Much of the polar chemistry at this site on Endonuclease III from Candidatus Spechtbacteria lies in the backbone of loops and helix ends. A binder must find partners for these groups while fitting among aromatic, aliphatic and charged side chains. The binder here is a nanobody (VHH). All structures are modeled, and all binding outcomes are predictions drawn from those models rather than measurements.

Target sequence: MATQEQKRALAILEKMKAAYPSAQIALQYSTPMQLLCAVIMSAQTTDEQVNKVNESLFKKYKSVRDFASVDESVFEKEISSVNFFRNKARNIVKTARIVQEKYNGAVPRTIDELVELPGVGRKTANIVLWELHGVIAGVVVDTHVKRVSLALGFTKNKDPVKVEQDLMRLFPQKEWGMIGHYFQAYGRTVLRARGKPLMEDFLKQE

Starting nanobody: QVQLQESGGGLVQAGGSLRLSCAASGNNYVLGYAGWYRQAPGKEREFVAAIPRSGSANYADSVKGRFTISRDNAKNTVYLQMNSLKPEDTAVYYCASGFREYWGQGTQVTVSS

The two are predicted to dock like this:
Amino acid sequence: MATQEQKRALAILEKMKAAYPSAQIALQYSTPMQLLCAVIMSAQTTDEQVNKVNESLFKKYKSVRDFASVDESVFEKEISSVNFFRNKARNIVKTARIVQEKYNGAVPRTIDELVELPGVGRKTANIVLWELHGVIAGVVVDTHVKRVSLALGFTKNKDPVKVEQDLMRLFPQKEWGMIGHYFQAYGRTVLRARGKPLMEDFLKQE
Amino acid sequence: QVQLQESGGGLVQAGGSLRLSCAASGNNYVLGYAGWYRQAPGKEREFVAAIPRSGSANYADSVKGRFTISRDNAKNTVYLQMNSLKPEDTAVYYCASGFREYWGQGTQVTVSS
């Protein structure tokens, strides 16, 4: 039986679904390996900058083989505007080689397999599993999700692991994969970190 | 257990249209990266179209401009709208999810001249 706290959380989520029917990952991709590349690049780099680089990059690199066969130094130069680009380039190329050779060109489907890949931690792995396979093991907590969760009273914790646990308690598992996208949309339009709100706060309306 | 159920196949005249549907089910399963493949008699299964959960759809060259893949996440369903059908499009069409991890049983599309 749902608690009052859980009922409030679900009611808020339903309003967000109505307000953001097109909510989705901000990173652009067309292939599984492009997704993995984009998520690795997005560490401590804005999604907007990653998408800017990848607009041209992903015309050249589509398949696992494309990423696996490139020279690291060439790839490094092509992503050089991304923060920590040398480490990211090495990790992306090495990860593609492992996917090609160990996983027969298919991005792995489990947390344990994904976190063994260079540059892939649990956050990256959960993003990839959700987007590619619909696997729902947890809630991805980034700065937007944390800020929105604190503002809406879903958590009192600042630690992303504890924030994730609070959100998992409040929301049914089938919602975990999309919570981050709705909270990011709300945080970009109503509860912006900077600038004026782009729309009226629909959660404060009748 | 994840199950994929295709529907919408049948017999259609050349130049006609069909819409295939693929509904995904399973406890807490939410459709991820999904696509359509087809297999004509005596040929290997070939890629037709794929759609990520977000981002841009991909198409085989032979179907670009004629076929459209789409999805309805609320219904856990992926669609293939097939327009300007040719006899060469005759095949069993398979829905695949999780980058070819899960497959449906297939639906026959037959395009007559």

Numbering is sequential along each chain and follows no antibody scheme. Initially, the binder's CDR1 lies against target Pro32, Trp130 and Leu132, CDR2 meets target Tyr29, Ser30 and Glu131, and CDR3 reaches target Ala106 and Arg109.

## Ser54Asp

With Ser54Asp in CDR2, the nanobody likely ranks below the starting design as a binder. The serine rests against target Gln24 and hydrogen-bonds to target Glu131 and, through its own backbone, to target Tyr29. The mutant cannot be placed reliably, so repulsion between aspartate and Glu131 is only a plausible explanation.

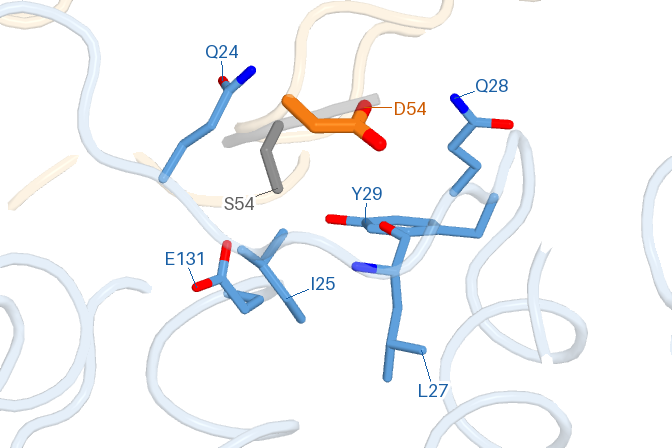
Ser54Asp near target Gln24, Tyr29 and Glu131, with the old side chain gray, the new one orange and target residues blue. Throughout, dashed lines are the polar contacts of just the one model drawn; the text goes by what most predictions agree on, which may be fewer bonds.

## Asn58Thr

Engagement of the target is predicted to wane with Asn58Thr in CDR2. The asparagine hydrogen-bonds to the backbone of target Ser30. The shorter, branched threonine may fail to reach it, although the mutant's binding geometry is too uncertain to confirm this.

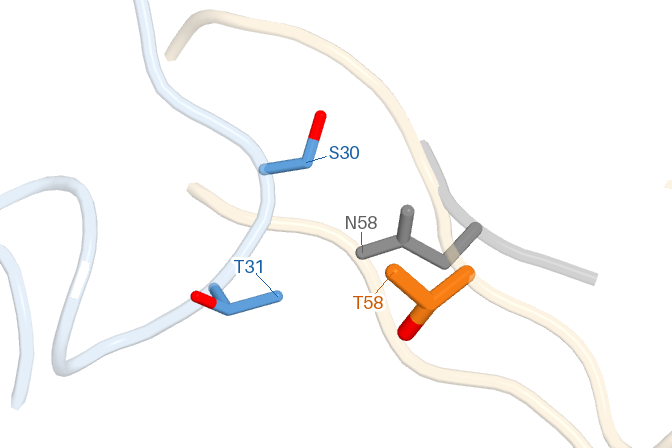
Asn58Thr beside target Ser30 and Thr31.

## Asn28Ser

If Asn28Ser is tested, it should come out behind the starting design. This CDR1 asparagine only grazes target Gln173 and Lys174, and the mutant yields no dependable arrangement. Such light contact does not explain the loss.

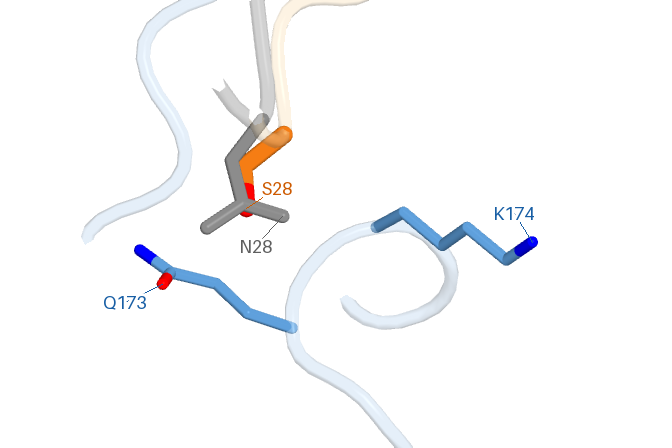
Asn28Ser near target Gln173 and Lys174.

## Tyr102Asp

Against the starting design, Tyr102Asp in CDR3 likely wins on binding. The tyrosine has no persistent partner on the target, whereas aspartate forms a salt bridge with target Arg109. This charge pairing appears to outweigh a lost hydrogen bond between the backbone of binder Gly98 and target His133. The mutant becomes the best design so far.

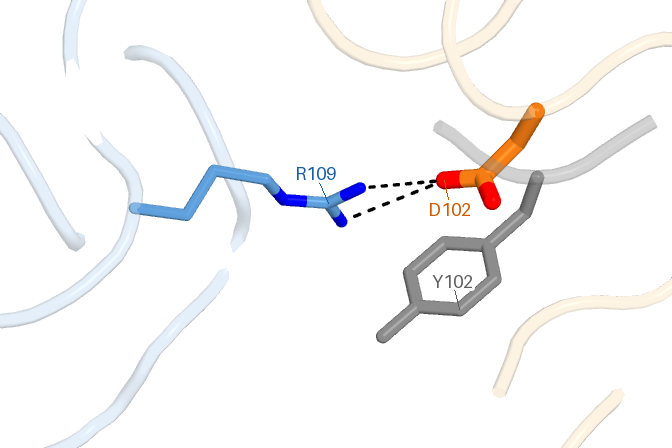
Tyr102Asp with target Arg109.

## Phe99Asp

Relative to the best design so far, Phe99Asp in CDR3 seems to strongly favor complex formation in the model. Phenylalanine lies against target Ala106. Aspartate contacts both Ala106 and target Pro32 and hydrogen-bonds to the backbone of target Val107, suggesting that this spot rewards a small acceptor over a large ring. Elsewhere, binder Asn28 settles against target Gln173, and binder Ser56 and Asn58 gain hydrogen bonds with target Ser30. The mutation is carried forward.

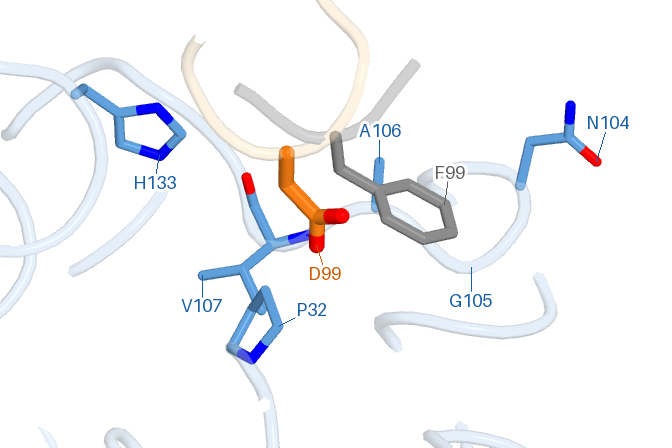
Phe99Asp among target Pro32, Ala106 and Val107.

## Glu101Gln

With Glu101Gln in CDR3, the binder likely ranks above the best design so far. Glutamate packs against target Arg109 and forms a salt bridge with it. Glutamine keeps the packing but exchanges the bridge for a hydrogen bond to the backbone of target Val107. The amide can donate as well as accept, and the charge may be dispensable because binder Asp102 already pairs with Arg109. This mutation is also kept.

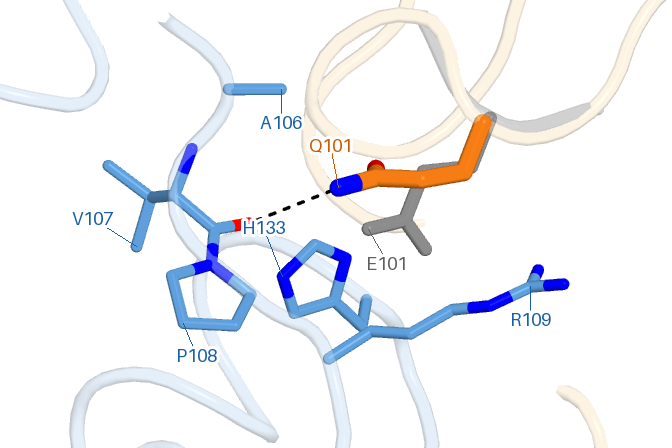
Glu101Gln alongside target Val107, Arg109 and His133.

## Ser54Ile

Modeled engagement of the target weakens with Ser54Ile. Both side chains touch target Gln24, but binder Arg53 loses its packing against target Glu131, and the backbone hydrogen bond between binder Val30 and target Gly134 disappears. The bulkier residue may displace the neighboring loops, and serine is retained.

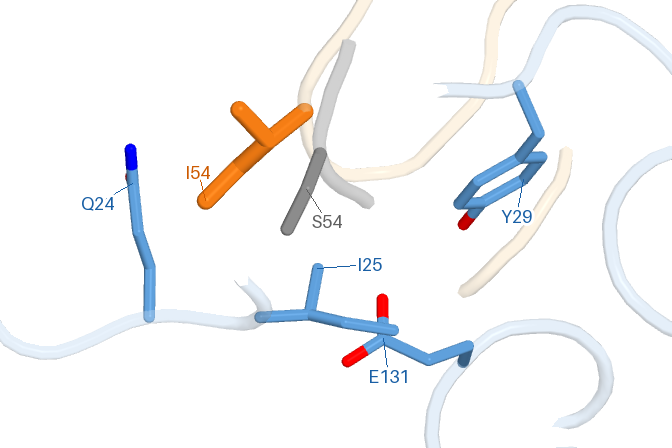
Ser54Ile near target Gln24, Tyr29 and Glu131.

## Gly32Tyr

If Gly32Tyr in CDR1 is tested, it should come out far behind the best design so far. Glycine makes only glancing contact with target Trp130, Glu131, Leu132 and Gly134. Tyrosine packs against Trp130 and Glu131, and binder Gln101 gains contact with target His133. However, binder Asn28 loses its hydrogen bond and packing with target Gln173, and binder Tyr29 leaves target Gly134. The ring probably wedges the start of CDR1 away from the surface.

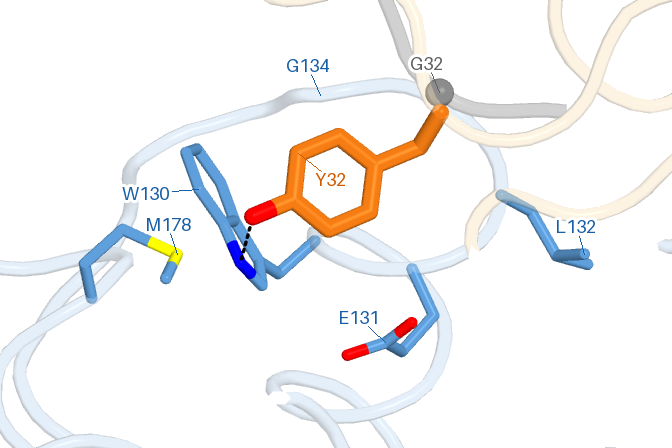
Gly32Tyr with target Trp130, Glu131, Leu132 and Gly134.

## Asp102Asn

Against the best design so far, Asp102Asn likely ties on binding. The salt bridge to target Arg109 becomes a hydrogen bond to the same residue. A short polar partner for the arginine thus appears sufficient, even without a charge. With no gain predicted, aspartate stays.

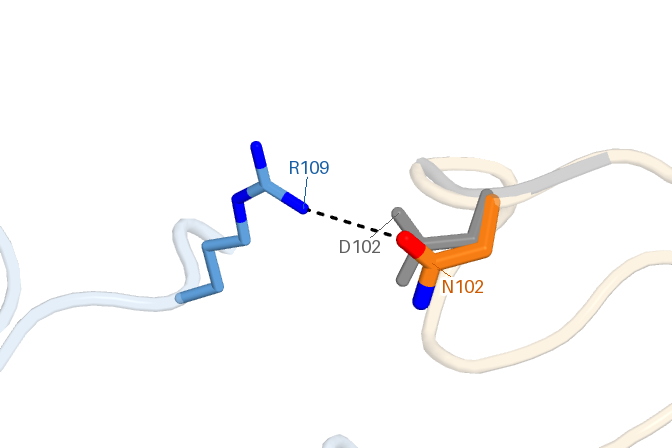
Asp102Asn beside target Arg109.

## Tyr33Leu

Relative to the best design so far, Tyr33Leu in CDR1 is predicted to disfavor complex formation. Tyrosine lies across target Ser30, Thr31, Pro32 and Leu132 and hydrogen-bonds to the Ser30 backbone, while its own backbone pairs with that of target Glu131 and Leu132. Leucine preserves this pairing and the Pro32 and Leu132 contacts, but misses Ser30 and Thr31. Binder Val30 also loses its bond to target Gly134. Hydrophobicity alone apparently cannot replace the reach and hydroxyl of tyrosine.

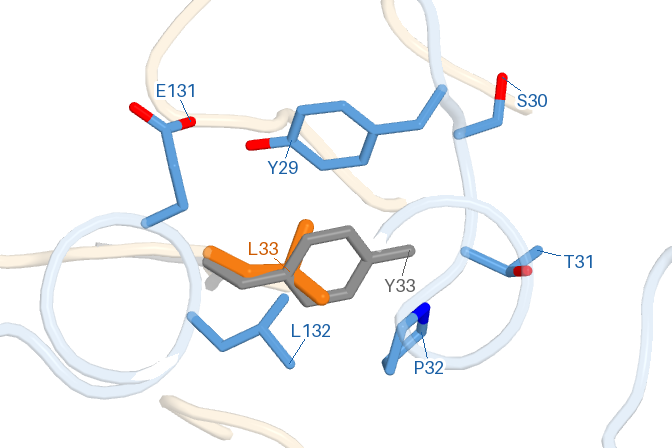
Tyr33Leu among target Ser30, Thr31, Pro32 and Leu132.

## Asp99Ile

With Asp99Ile, the binder likely ranks far below the best design so far. Isoleucine still touches target Pro32, but gives up target Ala106 and cannot hydrogen-bond to the backbone of target Val107, which may leave that polar group unsatisfied. Binder Asn28 and Tyr29 also detach from target Gln173 and Gly134. A bond gained between the backbone of binder Ser54 and target Tyr29 does not compensate.

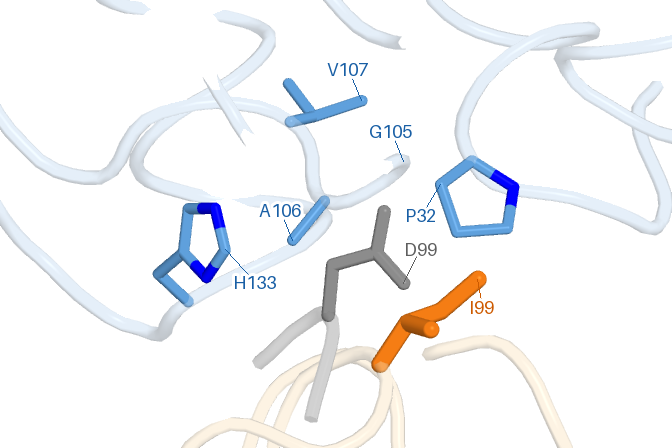
Asp99Ile near target Pro32, Ala106 and Val107.

## Tyr33Ser

Engagement of the target by the Tyr33Ser mutant is expected to decline. Serine retains the backbone pairing and touches target Leu132, but loses target Ser30, Thr31 and Pro32, presumably because it is too short. Binder Asn28 and Tyr29 lose their contacts too, although the backbone of binder Ser54 gains a hydrogen bond to target Tyr29.

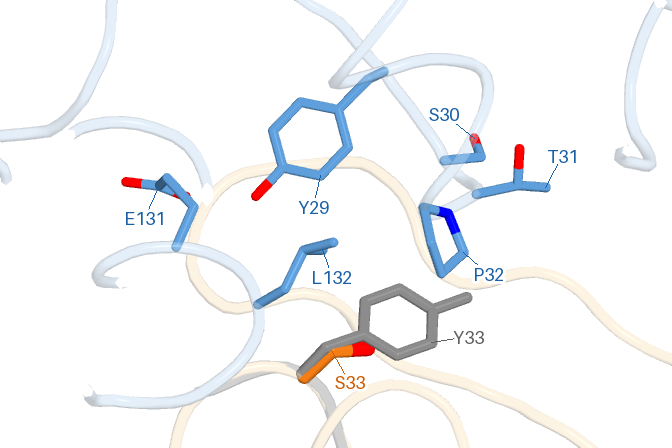
Tyr33Ser with target Ser30, Pro32 and Leu132.

## Tyr33Asp

If Tyr33Asp is tested, it should trail the best design so far by a wide margin. No trustworthy placement emerges, so its contacts are unknown. Besides removing the ring, the mutation would put a carboxylate near the target's nonpolar Pro32 and Leu132 and acidic Glu131. This may be why the predicted loss exceeds that for leucine or serine.

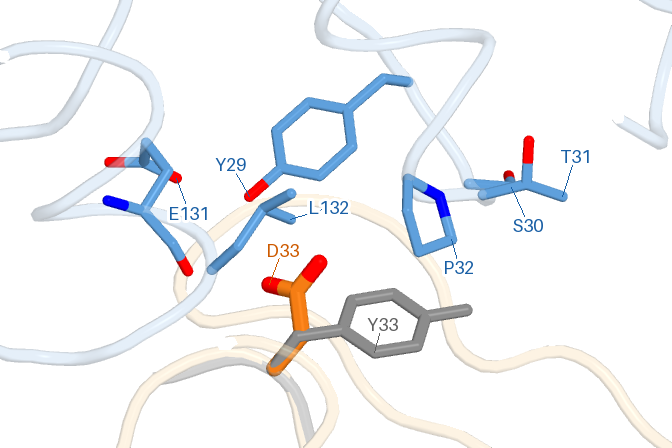
Tyr33Asp, laid onto the earlier design's pose, with target Pro32, Glu131 and Leu132.

## Arg100Val

Against the best design so far, Arg100Val in CDR3 likely loses on binding. Arginine hydrogen-bonds to the backbone of target Gly105, whereas valine makes no lasting contact. Binder Tyr29 and Val30 also lose their hold on target Gly134. The length and donor groups of arginine seem to suit this position.

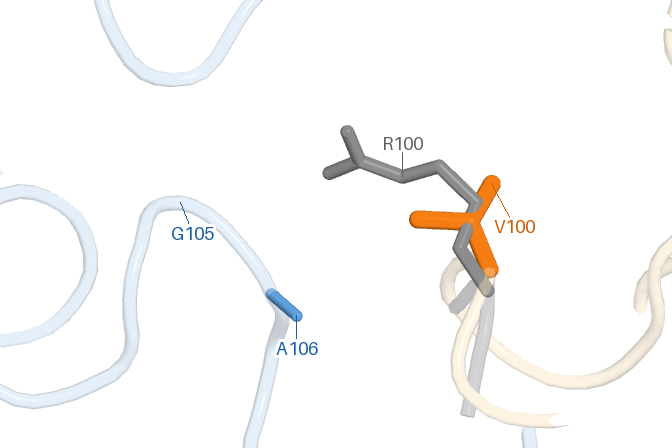
Arg100Val beside target Gly105 and Ala106.

## Asp99Glu

Relative to the best design so far, Asp99Glu seems to disfavor the modeled complex. Glutamate keeps the charge and the contact with target Pro32, but loses target Ala106 and the bond to target Val107. Binder Gln101 gains a hydrogen bond to target His133, while binder Val30 loses its bond to target Gly134. The extra methylene probably carries the carboxylate out of position.

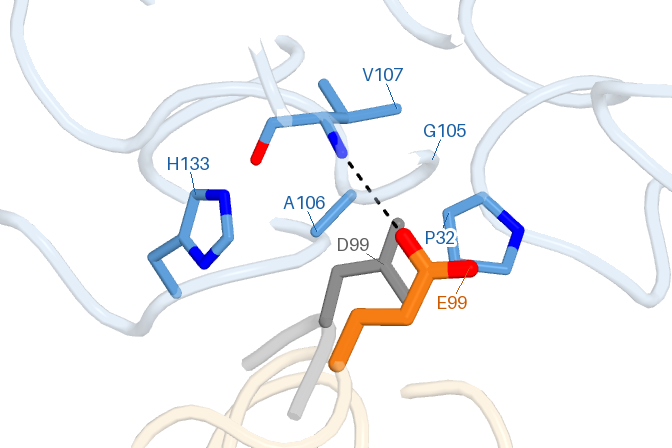
Asp99Glu among target Pro32, Ala106, Val107 and His133.

## Asp99Phe

With Asp99Phe, which restores the starting residue, the binder likely ranks far below the best design so far. Packing against target Pro32 and Ala106 survives, but the bond to target Val107 does not. Binder Val30 and Arg100 also lose their bonds to target Gly134 and Gly105, although binder Gln101 gains one to target His133. Every alternative tried in place of Asp99 lacks the Val107 bond, which supports its importance.

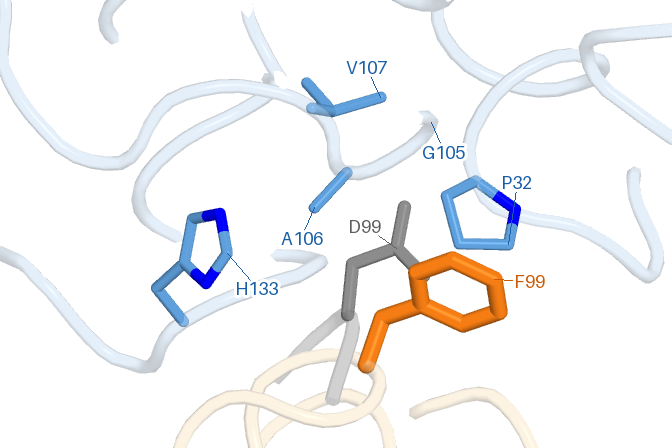
Asp99Phe with target Pro32, Gly105, Ala106 and Val107.

## Gly32His

Predicted engagement of the target wanes with Gly32His. Where glycine only skims the surface, histidine hydrogen-bonds to the backbone of target Trp130 and packs against target Trp130, His133 and Gly134. Binder Gln101 also gains contact with His133. Yet, as with tyrosine here, binder Asn28 and Tyr29 lose target Gln173 and Gly134. Added bulk seems to gain local contacts at the expense of the loop's overall fit.

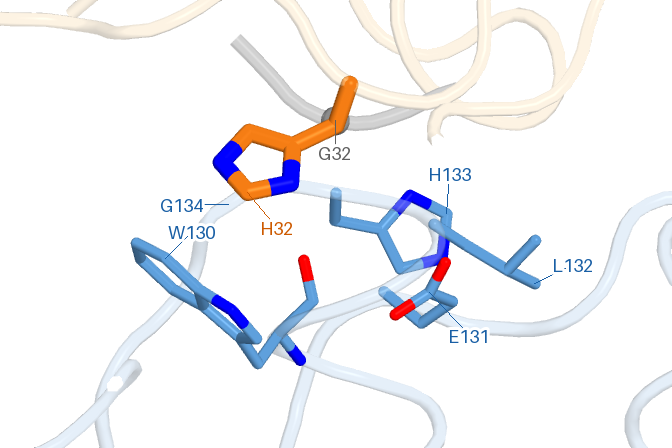
Gly32His near target Trp130, His133 and Gly134.

## The resulting design

The best design overall carries Phe99Asp, Glu101Gln and Tyr102Asp, all in CDR3. It is predicted to bind far better than the starting nanobody, and its interface is modeled with confidence.

Final sequence: QVQLQESGGGLVQAGGSLRLSCAASGNNYVLGYAGWYRQAPGKEREFVAAIPRSGSANYADSVKGRFTISRDNAKNTVYLQMNSLKPEDTAVYYCASGDRQDWGQGTQVTVSS

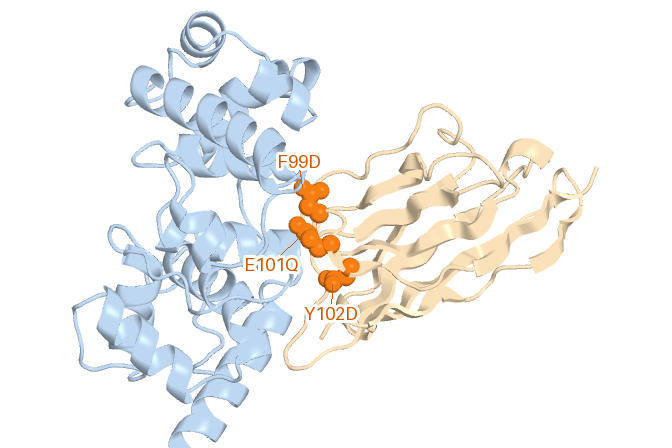
The final complex, with the target pale blue, the binder pale orange and the side chains that differ from the start as orange spheres.

The predictions favor a polar CDR3 that satisfies the target's backbone. Binder position 99 prefers aspartate, bonded to target Val107, over hydrophobic residues or the longer glutamate. Binder Arg100 reaches the backbone of target Gly105, and glutamine at 101 also bonds to Val107. At 102, either aspartate or asparagine serves target Arg109.

In CDR1, the models favor tyrosine at 33, spanning target Ser30 to Pro32 and Leu132, and glycine at 32, which appears to let binder residues 28 to 30 lie against target Gln173 and Gly134. Binder Asn28, Ser54 and Asn58 are each preferred to the few replacements tried. Binder Val30, Pro52 and Arg53 cover target Trp130 and Tyr29, but their preferences are untested. The predictions argue against bulk at binder position 32, a smaller or acidic residue at 33, and acidic or branched hydrophobic residues at 54. They also suggest judging any new contact against what it displaces elsewhere in the interface.